The target is RsmD, a bacterial 16S rRNA (guanine(966)-N(2))-methyltransferase.

Target sequence: MRVITGSAKGRKLKMPKGGKTRPAMDKVKGSTFNIIASLVHEARFLDMFAGSGNLGIEGLSRGGSYAAFVDASRECTKTISENLEITQLSEKGEVFTMDCLKFLHTFKADPFDIVFIDPPYLKGLLEPLLAFIPECSLFTKETLFIIERQKKDIIGIETLPAYKLLDERNFGDTVLTFFRLT

Starting minibinder sequence: SLKEEIKKILDELMEASAEILVILHRKVVEAHKKGDKEAKQKYYRLWREELKVLLKILSEQEKLN

This is the structural model for those sequences.
């Protein structure tokens, strides 16, 4: 996986152990950042279930001001830290080895502008986050949330009064869901 | 230690509450798809009440750190 554009364009990112599949994710990442392009400059990113940090690092490379990377796996957060050094973005990135829900409950900072959410498939980790997010001071009505999910994983954003569904994009079995707080 | 035992119990309670939220979330979605407004309102209320339980568990976990 490589950084597509910005200050770290072309830098190759390491993948965490056990995450060895290399799907054609450049297309999904490219499309995501084309859609959000006008929002990226000086944006504060939150990359939840961050894995390799691929999305948050792309945001920083394209001119984001800050990114928080959250993953419960030490293997993942070690990889994220290495990738921040490879891309020379460590000064703008902060890495947390934590359960994502505990992170949201305890972390205090200025609100995030763009939030990436890419939970493990069918682990029941997304729904508690969706319940808590409206109570969380880290987000505003202007915060853009982006869920990357499998097509089979029905989340029903449009059924929840707290959220406004903005868009969905399909890439084979992958769906990107864009939403904000009501 | 007693503190370590309480931490383990709170972790178990957090996991149980999270699982209840998953179940209630899916019931809201199912009720919506069926057009069952009464069931949807009921499950959404229960979902919000379970969130209060989860928040209390998280607050107690924070006190032990």
């Amino acid at each position: 996986m490589r950084v597509i554009t910005g200050s770290a364009k072309g830098r190759k990112l390491k993948m965490p152990k056990g995450g060895k599949t290399r799907p054609a994710m450049d297309k999904v990442k490219g499309s995501t950042f084309n859609i959000i392009a006008s929002l990226v400059h000086e944006a504060r990113f939150l990359d939840m279930f961050a894995g390799s940090g691929n999305l948050g690092i792309e945001g920083l490379s394209r001119g984001g001001s800050y990114a928080a990377f959250v993953d419960a796996s030490r293997e993942c957060t070690k990889t994220i830290s290495e990738n921040l050094e490879i891309t020379q973005l460590s000064e703008k990135g902060e890495v947390f080895t934590m359960d994502c829900l505990k992170f949201l409950h305890t972390f205090k900072a200025d609100p995030f502008d763009i939030v990436f959410i890419d939970p493990p498939y069918l682990k029941g980790l997304l729904e508690p986050l969706l319940a808590f997010i409206p109570e969380c001071s880290l987000f505003t009505k202007e915060t853009l949330f982006i869920i990357e999910r499998q097509k089979k994983d029905i989340i029903g954003i449009e059924t929840l009064p707290a959220y406004k569904l903005l868009d969905e994009r399909n890439f084979g079995d992958t769906v990107l869901t864009f939403f904000r707080l009501t | 230690s007693l503190k370590e035992e309480i931490k383990k119990i709170l972790d178990e309670l957090m996991e149980a509450s999270a699982e209840i939220l998953v179940i209630l979330h899916r019931k809201v979605v199912e009720a919506h798809k069926k057009g069952d407004k009464e069931a949807k309102q009921k499950y959404y209320r229960l979902w919000r009440e379970e969130l209060k339980v989860l928040l209390k568990i998280l607050s107690e976990q924070e006190k032990l750190n």

All structures and effects on binding described here are computed, and none has been tested by experiment.

## Variant 1: L54Q

L54Q replaces a leucine in the binder's second helix that rests against target L101. Compared with the template (the best design so far, here the starting sequence), the variant is predicted to bind much worse. Q54 still meets L101 and reaches target P128, but a polar amide is probably a poor partner for these nonpolar side chains.

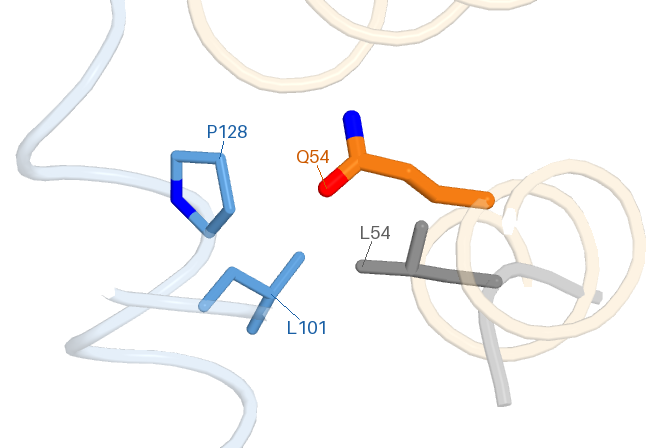
L54Q beside target L101 and P128, with the old side chain in gray, the new one in orange and target residues in blue. Each close-up shows one of several predicted models, with close polar atoms joined by dashes; a bond that most other predictions lack is treated as absent in the text.

## Variant 2: L55K/L58I

L55K/L58I changes two leucines of the second helix: L55 touches target F132, and L58 lies against target L101, K102 and H105. The pair is predicted to be neutral. Both positions keep their partners, and K55 adds a salt bridge to target E135, while binder L54 loses L101. Gain and loss may cancel, and the template stands.

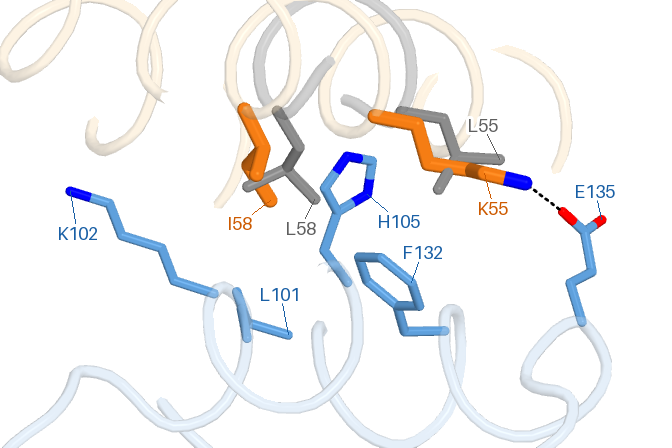
L55K/L58I with target L101, K102, H105, F132 and E135.

## Variant 3: S59T

S59T adds a methyl group to a serine that only grazes target H105. Predicted binding is essentially unchanged, and the substitution is not kept. T59 is just as marginal a contact, so the methyl apparently finds little to engage.

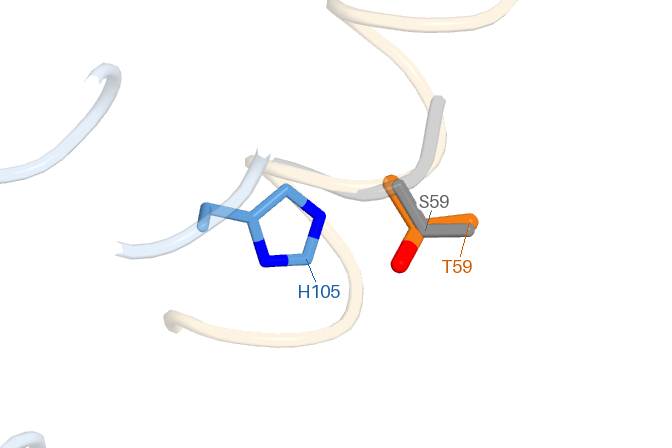
S59T next to target H105.

## Variant 4: V22A/L55G

V22A/L55G shortens a side chain on each helix. V22, on the first, contacts target G124 and E127, while L55 covers target F132. The combination is computed to be unfavorable. A22 retains only E127, and G55 gives up F132. Lost nonpolar contact and glycine's low helix propensity could both contribute, but the two substitutions cannot be judged separately.

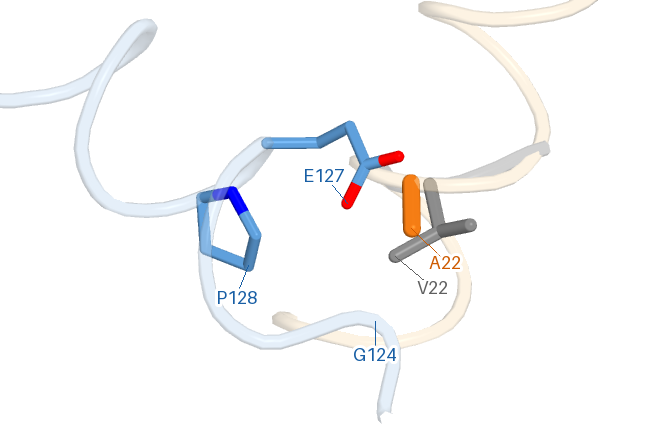
V22A with target G124, E127 and P128.

## Variant 5: L58Y

L58Y puts an aromatic ring where leucine meets target L101, K102 and H105. This variant is predicted to bind worse. Y58 forms a hydrogen bond to target D99 but leaves H105, and binder M14 and E62 lose target K102 and T106, respectively. The larger side chain seems to disturb more than its hydrogen bond repays.

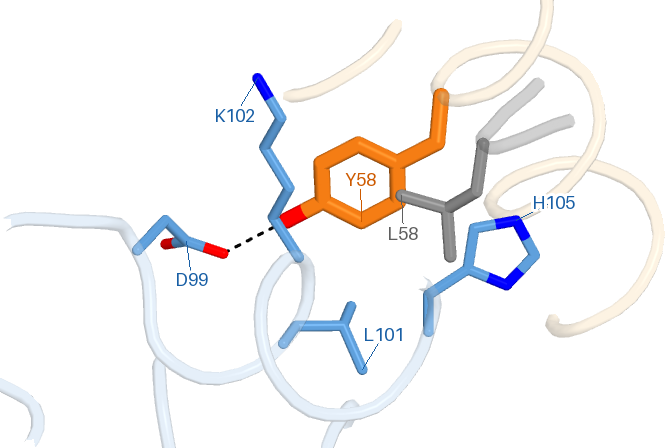
L58Y with target D99, L101, K102 and H105.

## Variant 6: V22I/L58I

V22I/L58I introduces isoleucine both beside target G124 and E127 and in the site formed by target L101, K102 and H105. Together the substitutions are predicted to be strongly deleterious. I22 keeps the valine's partners, whereas I58 loses K102 and binder E62 loses target T106. L58I was tolerated alongside L55K, which casts suspicion on V22I, although the lysine may have masked a cost.

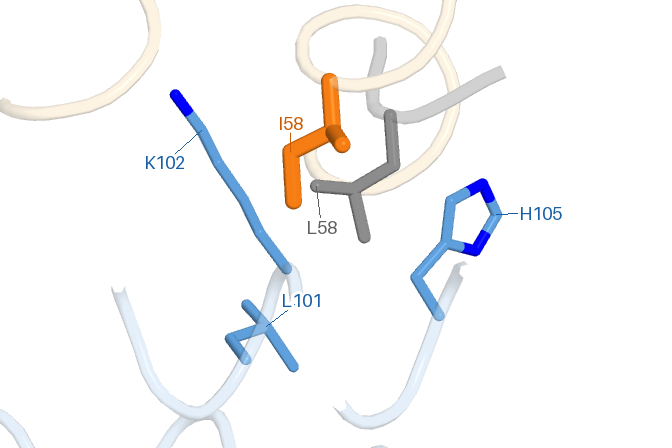
L58I with target L101, K102 and H105.

## Variant 7: Y44Q

Y44Q removes a ring on the second helix that lies against P161, in a target loop. The substitution is computed to be unfavorable. Q44 hydrogen-bonds to the backbone of target T159 but abandons the proline, and binder W47 and L51 lose target L130 and F132, respectively. A flexible amide probably cannot replace the tyrosine's broad contact surface.

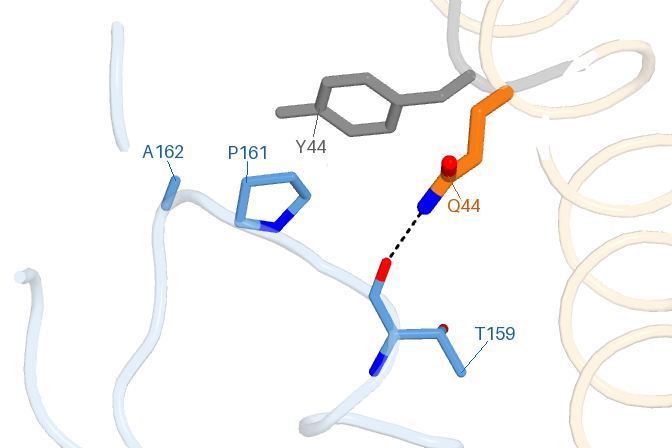
Y44Q with target T159, P161 and A162.

## Variant 8: Y44F

Y44F takes only the hydroxyl from the tyrosine that contacts target P161. Predicted binding is worse than for the template. F44 stays on the proline, but nearby binder W47 loses target L130 and L160. The ring alone appears insufficient, though the contacts do not show what the hydroxyl supplies.

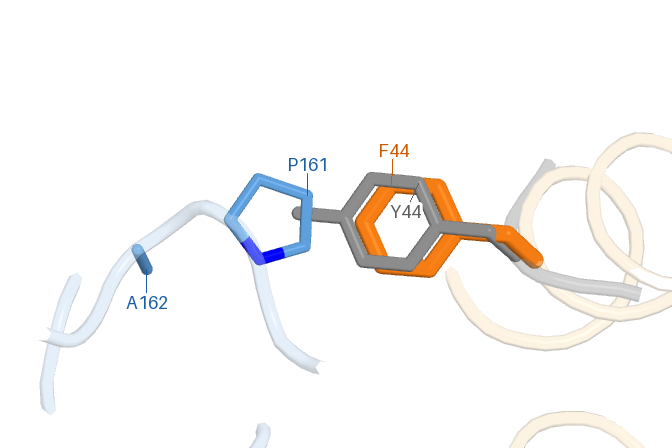
Y44F with target P161 and A162.

## Variant 9: L21A

L21A trims a leucine of the first helix that spans target P128 and A131. The variant is predicted to bind far worse. A21 reaches neither residue and merely brushes target E127, while binder L54 loses target L101. The leucine likely fills a central hydrophobic space and supports the packing around it.

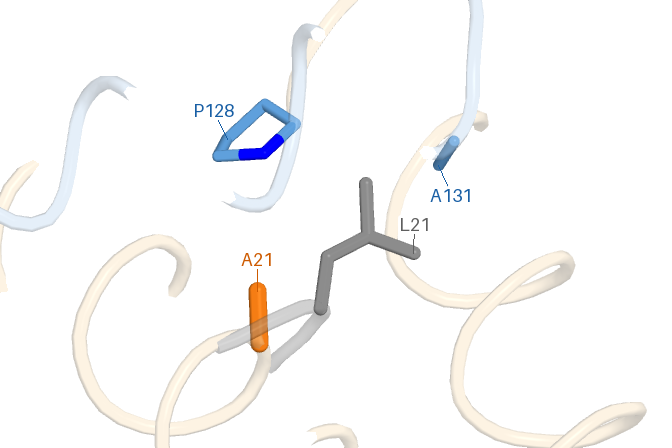
L21A with target P128 and A131.

## Variant 10: L51V/L55K

L51V/L55K alters successive turns of the second helix, where L51 touches target A131 and F132, and L55 also touches F132. The pair is computed to be highly favorable and becomes the new template.

Both residues keep their partners and add target E135, with which K55 forms a salt bridge. Elsewhere, binder V22 gains target P128, L58 gains F132, and Y44 hydrogen-bonds to the backbone of target A162. The smaller valine may let the helices settle more closely while lysine complements the acidic side chain. Neither substitution is tested alone, so the credit belongs to the pair.

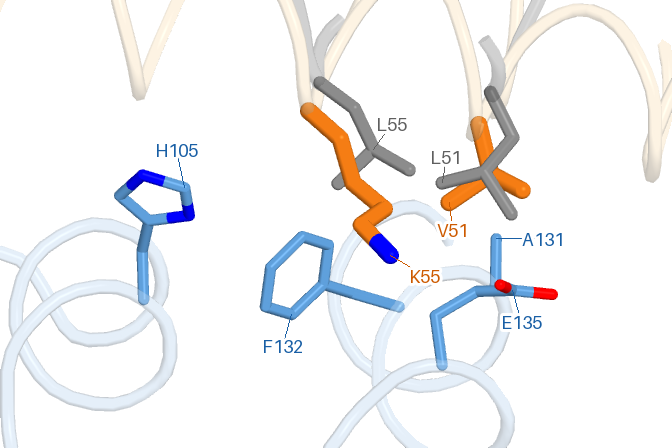
L51V/L55K with target H105, A131, F132 and E135.

## Variant 11: L58E

L58E places a charge where leucine now contacts target L101, K102, H105 and F132. It is predicted to be strongly deleterious. E58 hydrogen-bonds to H105 but loses the other partners, including the oppositely charged K102. The site evidently calls for nonpolar surface, which a carboxylate cannot provide.

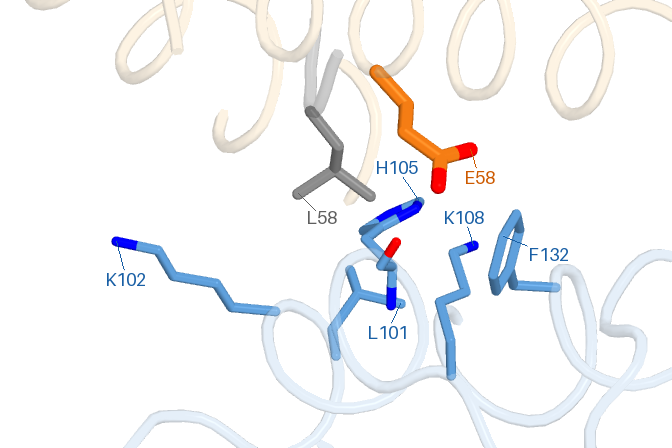
L58E with target L101, K102, H105, K108 and F132.

## Variant 12: W47Q

W47Q replaces a bulky tryptophan on the second helix that touches target L130, A131 and L160. The variant is predicted to bind better and takes over as the template. Q47 retains only A131, and the hydrogen bond from binder Y44 to target A162 disappears. These losses do not explain the gain; possibly the indole was an awkward fit.

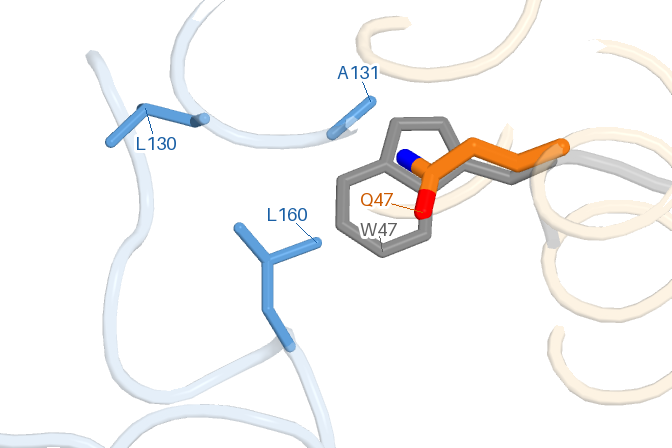
W47Q with target L130, A131 and L160.

## Variant 13: A18I

A18I enlarges an alanine of the first helix that faces target P128. The predicted effect is neutral, so alanine stays. I18 additionally reaches target L101, but binder L21 loses target A131, V22 loses P128, and the salt bridge from binder D11 to target K102 opens. The added bulk seems to make its contact at the expense of others.

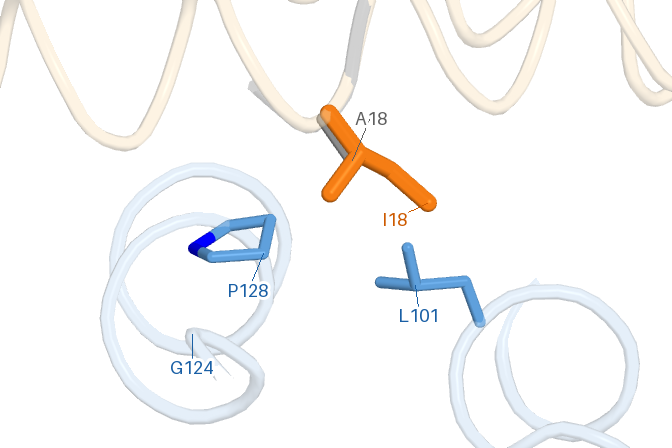
A18I with target L101, G124 and P128.

## Variant 14: R26S/K55E

R26S/K55E removes two positive charges. R26, on the first helix, by now only skims target E127, while K55 touches target F132 and pairs with E135. The variant is predicted to bind about as well as the template, which is retained. S26 has no persistent partner, and E55 keeps F132 but loses E135. Unless the substitutions offset each other, the salt bridge matters less than its appearance suggests.

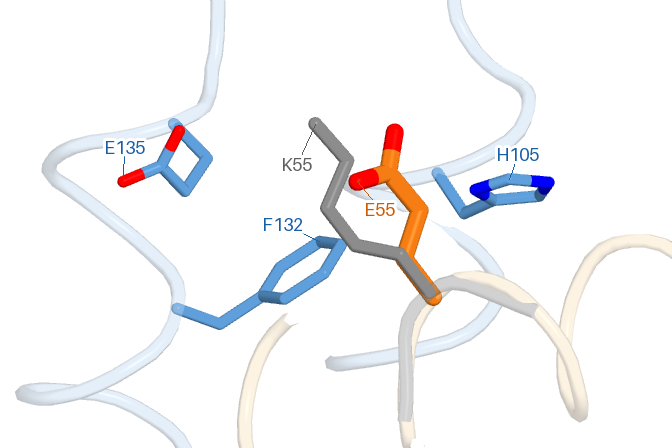
K55E with target H105, F132 and E135.

## Variant 15: A18K/R26K

A18K/R26K introduces lysines in place of the alanine at target P128 and the arginine loosely adjoining target E127. The pair is predicted to be neutral and is not carried forward. K18 lies along target L101 and P128 and forms a salt bridge to target D99, while K26 makes no lasting contact. Binder D11 loses target K102, so one ion pair may simply replace another.

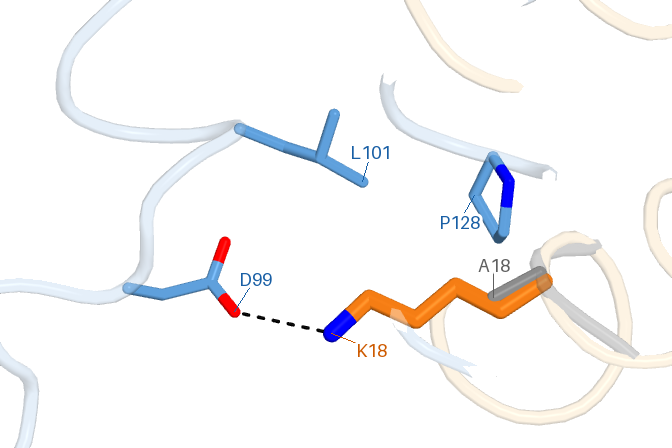
A18K with target D99, L101 and P128.

## Variant 16: L21K

L21K exchanges the leucine over target P128 and A131 for a longer, charged residue. The substitution is computed to be unfavorable. K21 preserves both contacts, presumably through its methylene groups, but finds no salt bridge. Taken with L21A, this suggests that the position needs both bulk and nonpolar character.

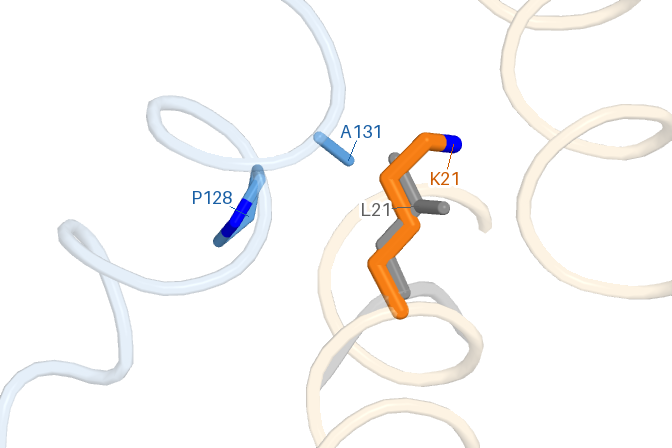
L21K with target P128 and A131.

## Variant 17: L58F

L58F sets a purely nonpolar ring in place of the leucine among target L101, K102, H105 and F132. The variant is predicted to bind worse. F58 keeps these partners, but contacts shift around it: binder S59 loses a hydrogen bond to H105, and binder E62 trades target T106 for H105. As with tyrosine, the ring probably fits less well than leucine.

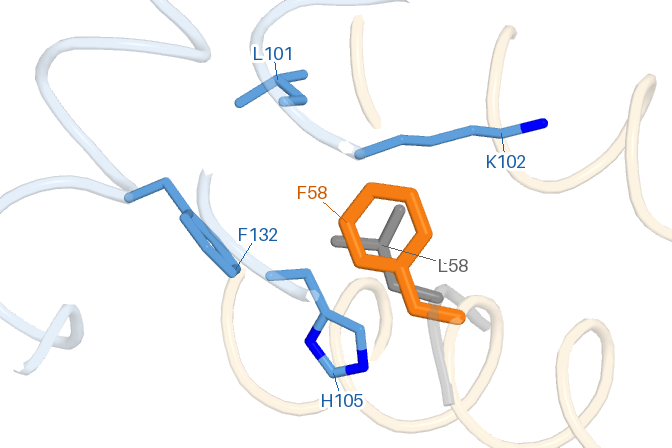
L58F with target L101, K102, H105 and F132.

## The resulting design

The best design overall is variant 12, which carries W47Q/L51V/L55K. It is predicted to bind much better than the starting minibinder, with a confidently modeled interface.

Final sequence: SLKEEIKKILDELMEASAEILVILHRKVVEAHKKGDKEAKQKYYRLQREEVKVLKKILSEQEKLN

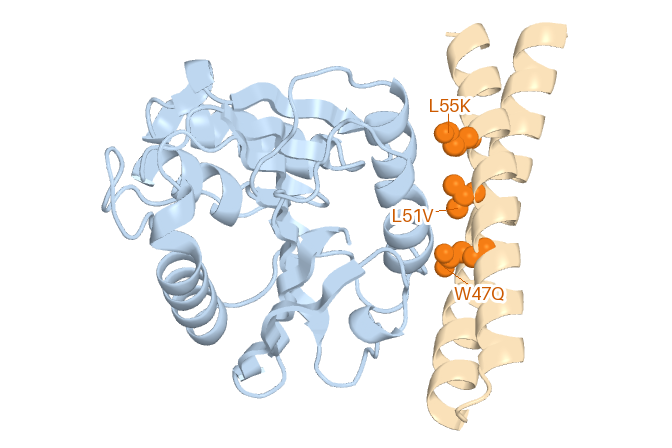
The final complex, with the target in pale blue, the binder in pale orange and side chains that differ from the start as orange spheres.

## What the target asks of a binder

The predictions favor aliphatic side chains against the target's helical surface: leucine at binder position 21 over P128 and A131, at 54 against L101, and at 58 among L101, K102, H105 and F132. At position 44, facing target P161, tyrosine is preferred to phenylalanine or glutamine.

Near target A131, F132 and E135, the models favor V51 together with K55, and then glutamine over tryptophan at 47. Binder R48 also pairs with E135 in the final model, but its contribution is untested. Positions 18, 26 and 59 appear tolerant, as does the charge at 55. Valine is the safer choice at 22, although it is varied only in pairs.

The computed results argue against shrinking binder L21, placing polar or charged groups at 21, 54 or 58, and introducing an aromatic ring at 58. In these models, a new hydrogen bond or salt bridge seldom helps when it costs well-fitted contacts nearby.